Sequence changes in a nanobody designed against an RsbRD N-terminal domain-containing protein

Target, from an Acidobacteriota bacterium: MTEEIRRLLRNGQETIVRTWTEKVTADRRIHTDESLSYLQLVDHIPQIVEELHEALGESRAEAQMIMQGREHGRQRWRQGYELKEVVRELTLLRVTLVEFIEHYRGALTPRPPEELARSFHRINVFMDDEIYRTVEAYLDASGNPQSN

Starting nanobody, numbered sequentially along the chain: QVQLVESGGGSVQAGGSLRLSCAASGRLSTLGIVAWFRQAPGKERENVAVIDLILEKTYYAESVKGRFTISRDNAKNTVYLQMNSLKPEDTAVYYCAADRFGTERFYSPEAYAYWGQGTQVTVSS

Here is the predicted structure of the unmutated complex.
């Protein structure tokens, strides 16, 4: 199950990022993206998706994931995002990931339902950690002494 | 918006070979599925071959199995259709089609959002 999901993520990385950008640009709660080029908008999102792919395969050092999420948070502050917009766009990334995997569910090898549920749990934990580190870095960049 | 451009069409004698190319204007990796269709005069457009880039699977119409091979080159953003042992009944305009996501209805033209302009293949006896 996990290896099949990793294969979907590897092969679908750019499809996921493109779908995510469409959700972000259509979302009524996000406005700062309107002044950004495509490259500025995606920022570190492609690397975050790659880190998820790697995290699902084996135990991984969190230090690498922390660096990508932290860099994303710093950049969003420099770009003039409101913090709630940053959280919203990462929530949309979680939605995009779930919808992508659900679209291909019928092509996965049939397995006990708990195996897919375990994979979604791991994805959600990863996204929770990513959001936390991104927010922490954003607050640090803004000069907020209570980044924790 | 993805633009698809076919090339490699032409005239060939029966038994010959041609290789069609479908170049994507964006990155091929943003697409989930690519297919070749063909349409002979007075006939409906029919599926020839499919490559699902997410599932890494290929499919062929029965009439071309063993003679045609679909493949991809991500570095060149191109999908190929190698056509061997060509027959006069292979004469048609060949279209490249693509969509962001694969579907179980991949044999149907309605499953594809993006279409090329077509390239003529003529097989003389």
């Amino acid at each position: 199950m996990t290896e099949e999901i990793r294969r979907l993520l590897r092969n679908g990385q750019e499809t996921i990022v493109r779908t995510w950008t469409e959700k972000v640009t259509a979302d009524r709660r996000i406005h700062t993206d309107e002044s950004l080029s495509y490259l500025q908008l995606v920022d570190h999102i492609p690397q975050i998706v790659e880190e998820l792919h790697e995290a699902l395969g084996e135990s991984r050092a969190e230090a690498q994931m922390i660096m990508q999420g932290r860099e994303h948070g710093r950049q969003r502050w420099r770009q003039g995002y409101e913090l709630k917009e940053v959280v919203r766009e990462l929530t949309l990334l979680r939605v995009t990931l779930v919808e992508f995997i659900e679209h291909y569910r019928g092509a996965l090898t049939p397995r006990p339902p708990e195996e897919l549920a375990r994979s979604f749990h791991r994805i959600n934990v990863f996204m929770d950690d990513e959001i936390y580190r991104t927010v922490e870095a954003y607050l640090d960049a803004s000069g907020n002494p209570q980044s924790n | 918006q993805v633009q698809l451009v076919e090339s490699g069409g032409g005239s060939v004698q029966a038994g010959g070979s041609l290789r069609l190319s479908c170049a994507a204007s964006g990155r091929l990796s943003t697409l989930g599925i690519v297919a070749w269709f063909r349409q002979a005069p007075g006939k409906e457009r029919e599926n020839v071959a499919v490559i699902d880039l997410i599932l890494e699977k290929t499919y062929y119409a029965e009439s071309v199995k063993g003679r045609f091979t679909i493949s991809r080159d991500n570095a060149k953003n191109t999908v190929y259709l190698q056509m061997n042992s060509l027959k006069p009944e292979d004469t048609a305009v060949y279209y490249c089609a693509a969509d962001r996501f694969g579907t179980e209805r991949f044999y149907s033209p309605e499953a594809y959002a993006y279409w090329g302009q077509g390239t003529q293949v003529t097989v003389s006896s």

All structures and binding effects described here are model predictions, and experiments might show something different.

Step 1. The change F101P replaces a CDR3 phenylalanine that rests against target T15 and H103. The variant is predicted to underperform the starting sequence by a wide margin and is discarded. No reliable binding pose emerges, probably because proline both removes the aromatic surface and restricts the loop backbone.

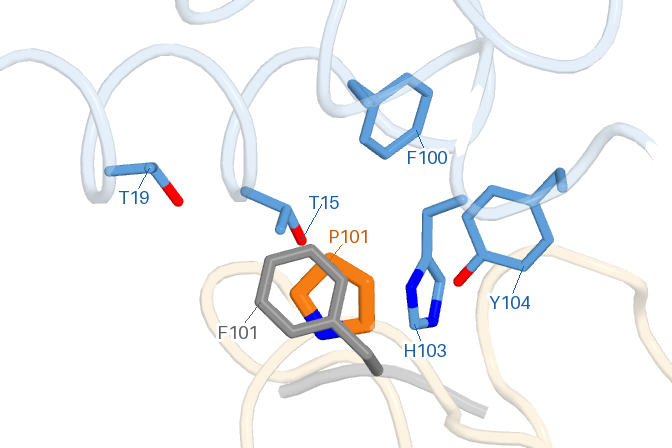
F101P near target T15, H103 and Y104, with the old side chain in gray, the new one in orange and target residues in blue. Here and below, any dashes link polar atoms that lie close in one sampled model; the description keeps to bonds found in a majority of the models.

Step 2. G102N adds a side chain to a CDR3 glycine that makes backbone hydrogen bonds with target H103 and Y104. The prediction is a worse binder, and glycine stays. Asparagine keeps the bond to H103 but loses the one to Y104, suggesting that a side chain hinders the loop's close approach.

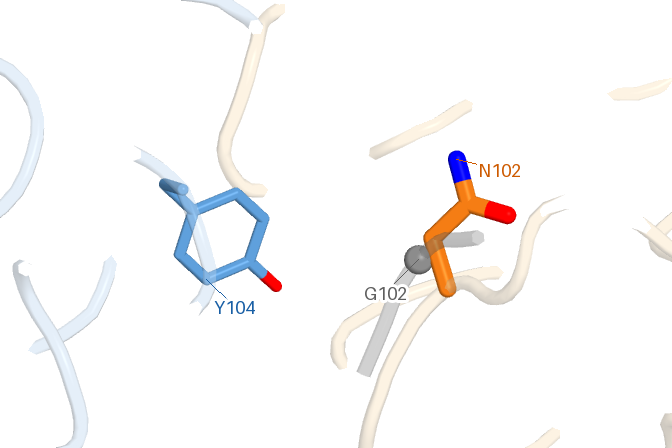
G102N beside target Y104.

Step 3. R27P alters a CDR1 arginine that lies against target E14 and forms a salt bridge with it. E56H alters a CDR2 glutamate that pairs with target R7 and both touches and hydrogen-bonds to target N11. Together they signal a large loss of predicted affinity and are dropped. The complex cannot be modelled with confidence. Removing complementary charges from both loops may be responsible, but neither change is tested alone.

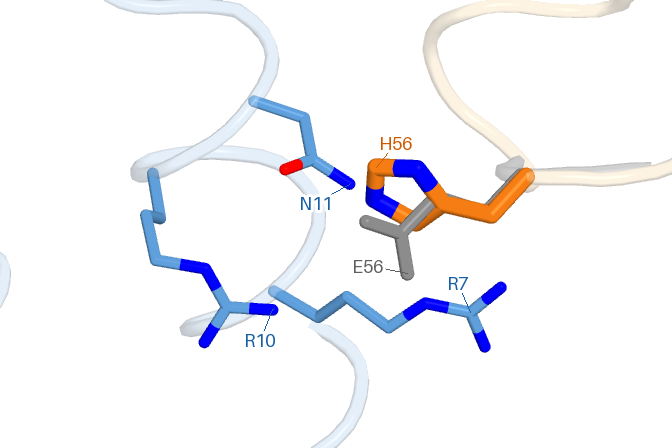
E56H near target R7, R10 and N11, with the variant laid onto the earlier design's pose.

Step 4. S29R replaces a CDR1 serine that touches and hydrogen-bonds to target E14. R100E reverses the charge of a CDR3 arginine that contacts target T15 and R18, whose positive charge it shares, and forms a salt bridge with target E22. The variant falls far below the parent sequence in predicted binding and is rejected. Its placement is uncertain. Crowding at binder position 29 or repulsion from target E22 could each contribute.

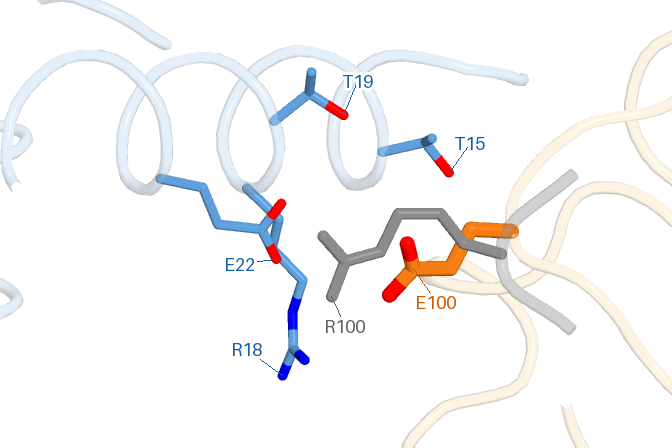
R100E among target T15, R18, T19 and E22.

Step 5. K57R in CDR2 and F106Y in CDR3 are conservative changes at positions without persistent target contact. The pair gives a better predicted binder, which becomes the parent sequence. Binder R57 now hydrogen-bonds to the backbone of target A107, while binder Y106 still makes no lasting contact. Arginine's reach and extra hydrogen-bond donors may help, although an indirect contribution from the tyrosine cannot be excluded.

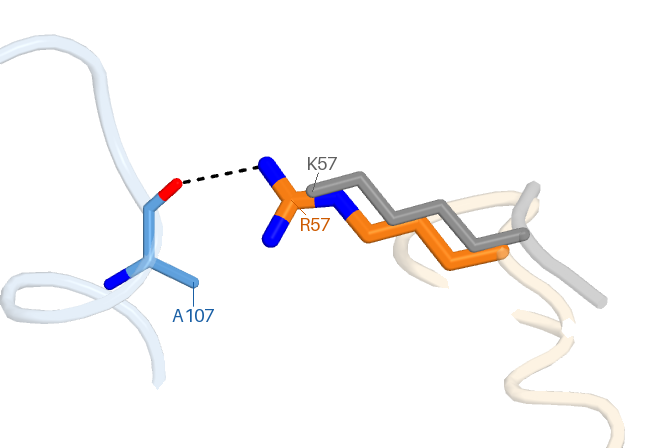
K57R beside target A107.

Step 6. R57F removes the arginine bonded to the backbone of target A107, and F101R replaces the ring lying against target T15, F100 and H103. Predicted affinity drops sharply, so both changes are discarded. No dependable pose is found. Phenylalanine has no side-chain hydrogen-bond donor, and arginine would bring charge into a largely aromatic patch, so either could be at fault.

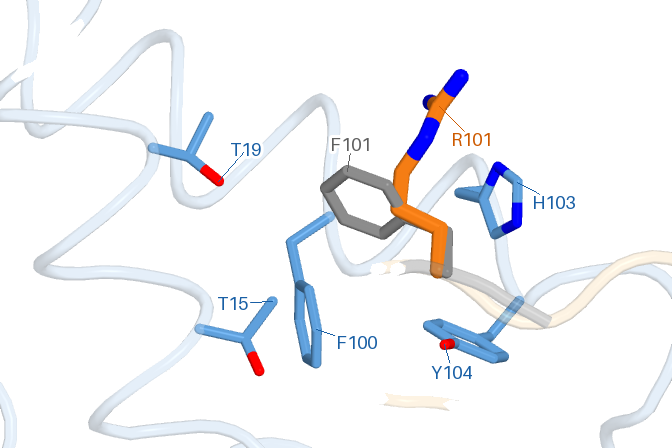
F101R near target T15, F100 and H103, with the variant laid onto the earlier design's pose.

Step 7. T30A shortens a CDR1 threonine that touches target E14 and makes a backbone hydrogen bond with target T15. L55N replaces a CDR2 leucine nestled against target Y104 and A107. The variant is predicted to bind far less well than the parent sequence, which is retained. Its pose is unresolved. A polar amide plausibly suits the leucine's hydrophobic site poorly, though the smaller residue at position 30 may also matter.

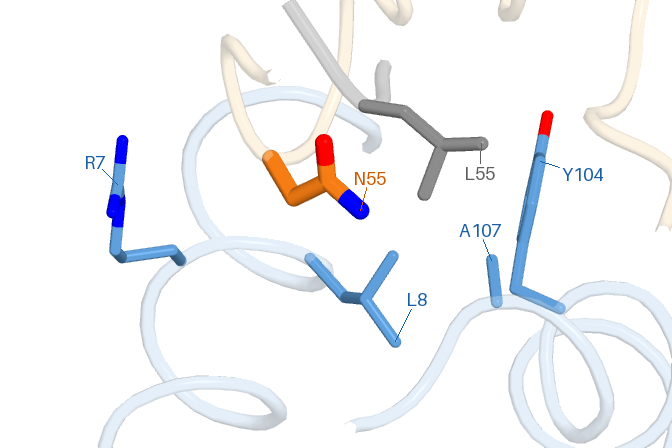
L55N among target R7, L8, Y104 and A107.

Step 8. S29A removes the hydroxyl through which this CDR1 residue hydrogen-bonds to target E14, a residue it also rests against. The computed result is a better binder, and the change is carried forward. Alanine still touches E14 and gains a backbone hydrogen bond with target T15, while binder R100 gains a hydrogen bond to target T19. The hydroxyl appears dispensable, and its removal may let the loops settle more favorably.

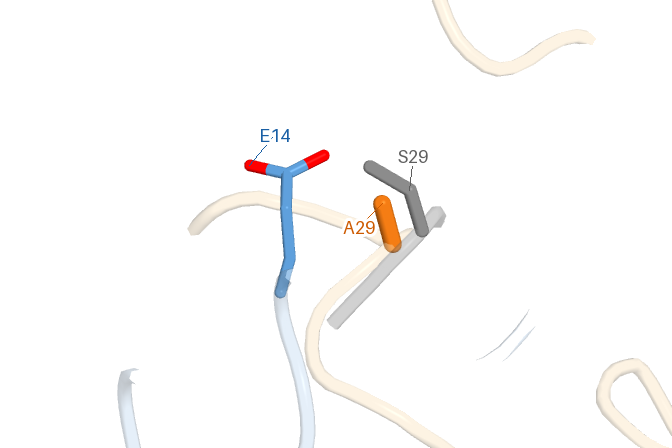
S29A beside target E14.

Step 9. L53Q replaces a CDR2 leucine that only grazes target N11, and S108N alters a CDR3 serine with no sustained target contact. Modelling indicates an affinity gain, and both enter the parent sequence. Binder Q53 brushes target N11 and T15, while binder N108 still lacks a stable contact. Binder I54 gains packing against target G12 and T15, and binder F101 against target Y104. Meanwhile, binder R27 stops packing against target E14, and the hydrogen bonds from binder A29 to target T15 and binder R57 to target A107 disappear. Better central packing may outweigh these peripheral losses, but neither change can be credited alone.

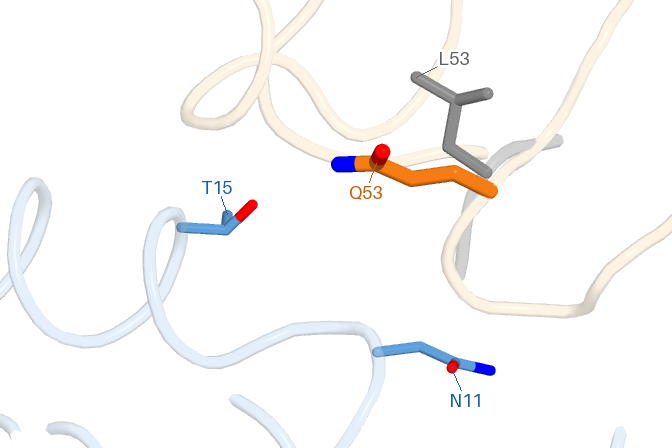
L53Q near target N11 and T15.

Step 10. R100T removes the CDR3 arginine that touches target T15, pairs with target E22 and sits near the like charge of target R18. F101W enlarges the ring contacting target T15, F100, H103 and Y104. The variant is predicted to outperform the parent sequence and replaces it. Binder T100 keeps the T15 contact, giving up the salt bridge along with the charge conflict. Binder W101 hydrogen-bonds to T15 and packs against target T19, E99, F100, H103 and Y104. Binder Q53 gains a hydrogen bond to the backbone of target N11, and binder Y114 one to target R18, while binder T30 loses its backbone bond with T15. Broader aromatic coverage and reduced repulsion are both plausible explanations.

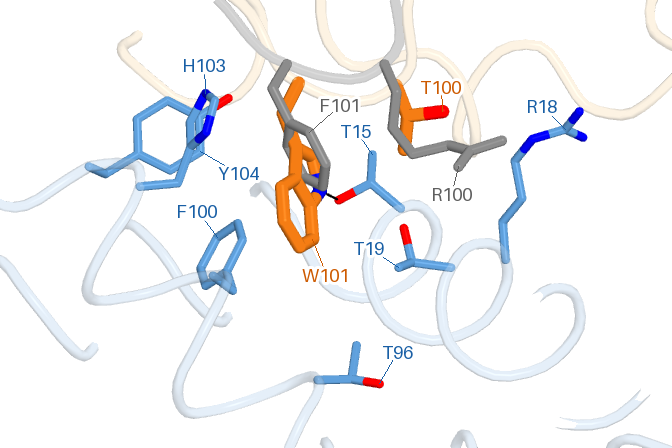
F101W and R100T near target T15, R18, T19, F100, H103 and Y104.

Step 11. L31Y places an aromatic residue in CDR1, where leucine makes only marginal contact with target T15. Predicted binding is essentially unchanged, and the parent sequence stands. Tyrosine lies against target R18, but this contact apparently adds little net benefit.

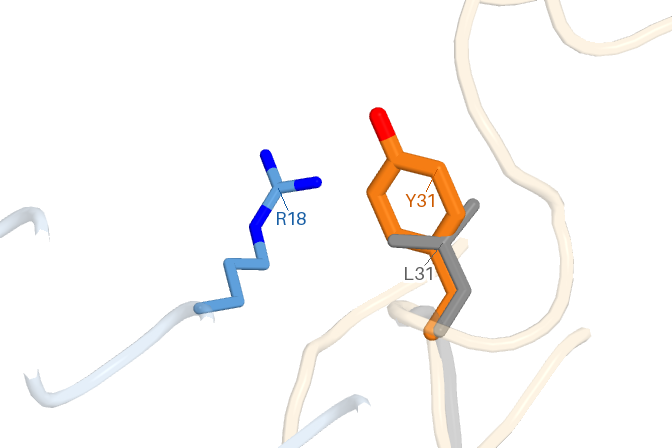
L31Y beside target R18.

Step 12. R27H replaces the CDR1 arginine that forms a salt bridge with target E14. The change registers as roughly neutral for predicted affinity and is not adopted. Histidine holds no consistent contact with the target. The salt bridge therefore seems to contribute little in this background, perhaps because water competes for both charges.

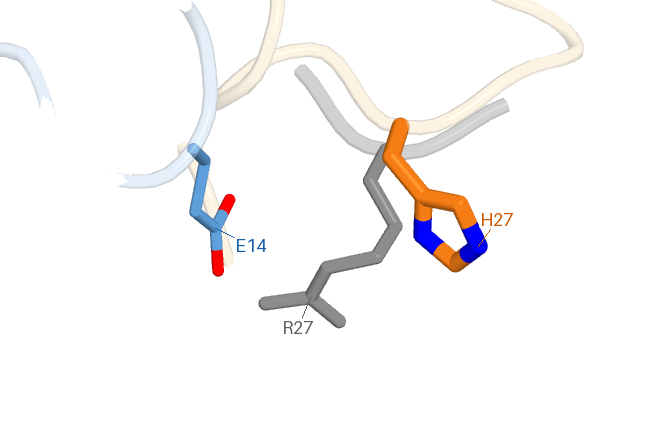
R27H beside target E14.

Step 13. T30S trims the CDR1 threonine touching target E14 and R18. W101F restores phenylalanine in place of the tryptophan that hydrogen-bonds to target T15 and covers the patch around target F100. The variant is predicted to underperform the parent sequence and is set aside. Binder S30 keeps its packing and adds a hydrogen bond to R18 and a backbone bond with T15. Binder F101 touches T15 but cannot hydrogen-bond to it through its ring, and it loses contact with target E99. This points toward a preference for tryptophan, although the serine's effect is not isolated.

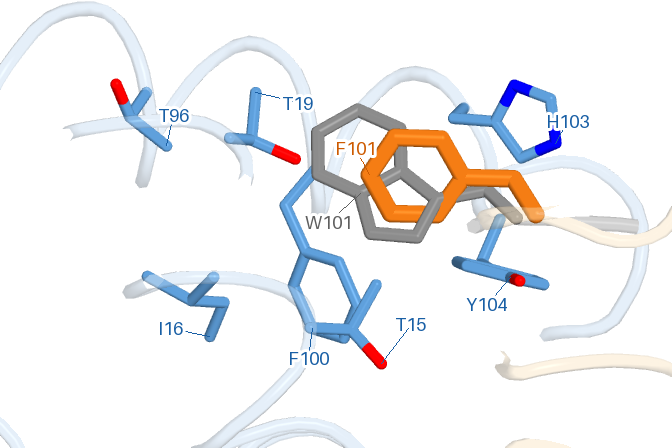
W101F near target T15, T19, F100, H103 and Y104.

Step 14. A29K and T30K put lysines at adjacent CDR1 positions, where alanine touches target E14 and threonine touches target E14 and R18. The prediction is a much worse binder, and neither change is kept. Binder K29 contacts E14 without forming a salt bridge, and binder K30 retains only R18. Added bulk and positive charge near that arginine are likely liabilities.

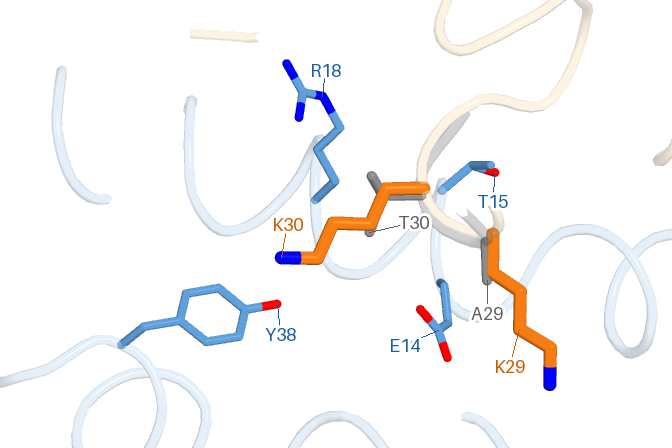
T30K and A29K near target E14, T15, R18 and Y38.

Step 15. G32P replaces a CDR1 glycine in slight contact with target T15. I54S shrinks a CDR2 isoleucine that packs against target G12, T15, F100 and Y104 and makes a backbone hydrogen bond with target N11. A large affinity loss is computed, and the pair is rejected. The model yields no trustworthy pose. Serine would probably leave a hydrophobic site unfilled, and proline may separately distort CDR1.

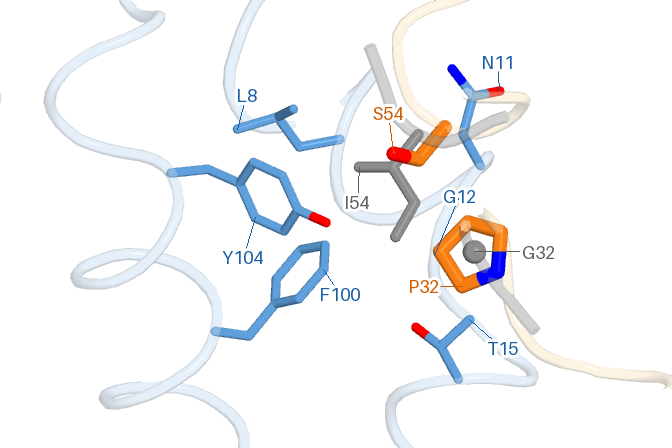
I54S and G32P near target N11, G12, T15, F100 and Y104, with the variant laid onto the earlier design's pose.

Step 16. L31F replaces the CDR1 leucine that skims target T15, and G102V replaces the glycine whose backbone bonds to target H103 and Y104. The variant is predicted to perform far below the parent sequence and is discarded. Binder F31 still only skims T15, and binder V102 loses its backbone bonds, scarcely reaching H103 and Y104. Hydrogen bonds from binder E56, W101 and Y114 to target N11, T15 and R18, respectively, also vanish, although binder T30 regains its backbone bond with T15 and W101 now packs against that residue. Since position 31 tolerates tyrosine and position 102 also fares poorly with asparagine, valine is the likelier cause.

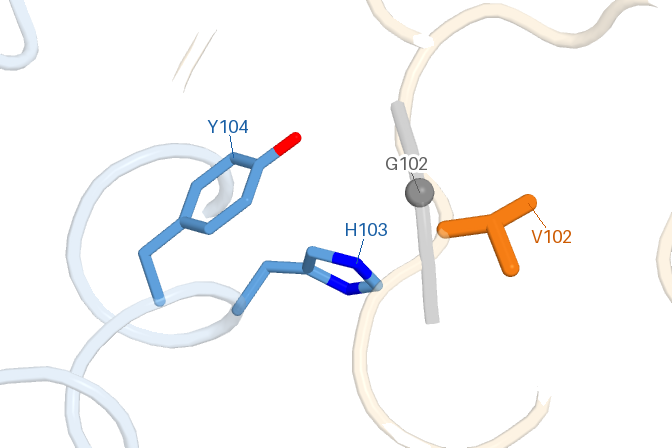
G102V beside target H103 and Y104.

The best design is the sequence from step 10, carrying S29A, L53Q, K57R, R100T, F101W, F106Y and S108N. Its interface is modelled with confidence, and it is predicted to bind far better than the starting nanobody.

Final sequence: QVQLVESGGGSVQAGGSLRLSCAASGRLATLGIVAWFRQAPGKERENVAVIDQILERTYYAESVKGRFTISRDNAKNTVYLQMNSLKPEDTAVYYCAADTWGTERYYNPEAYAYWGQGTQVTVSS

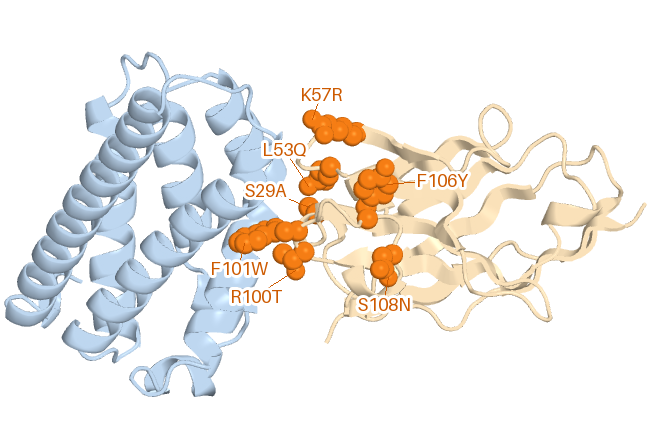
The final complex, with the target in pale blue, the binder in pale orange and side chains that differ from the start as orange spheres.

On this helical target surface, the predictions favor a large aromatic residue at binder position 101, preferably tryptophan, covering target F100, H103 and Y104 and hydrogen-bonding to target T15. Next to it they favor glycine at 102, whose backbone can approach H103 and Y104. The best design also keeps hydrophobic I54 and L55 against the area around target Y104, and acidic E56 facing target R7 and N11, although the evidence for these comes from paired changes.

Around this core, the favored binder has small residues at 29 and 30 beside target E14, uncharged threonine at 100, and hydrogen bonds from Q53 and Y114 to target N11 and R18. Positions 27 and 31 appear more permissive, and an extra contact or salt bridge does not by itself improve predicted binding. The predictions argue against proline at 101 and against the side chains tried at 102. Less directly, they disfavor charge at 101, small or polar replacements at 54 and 55, and long basic residues at 29 and 30.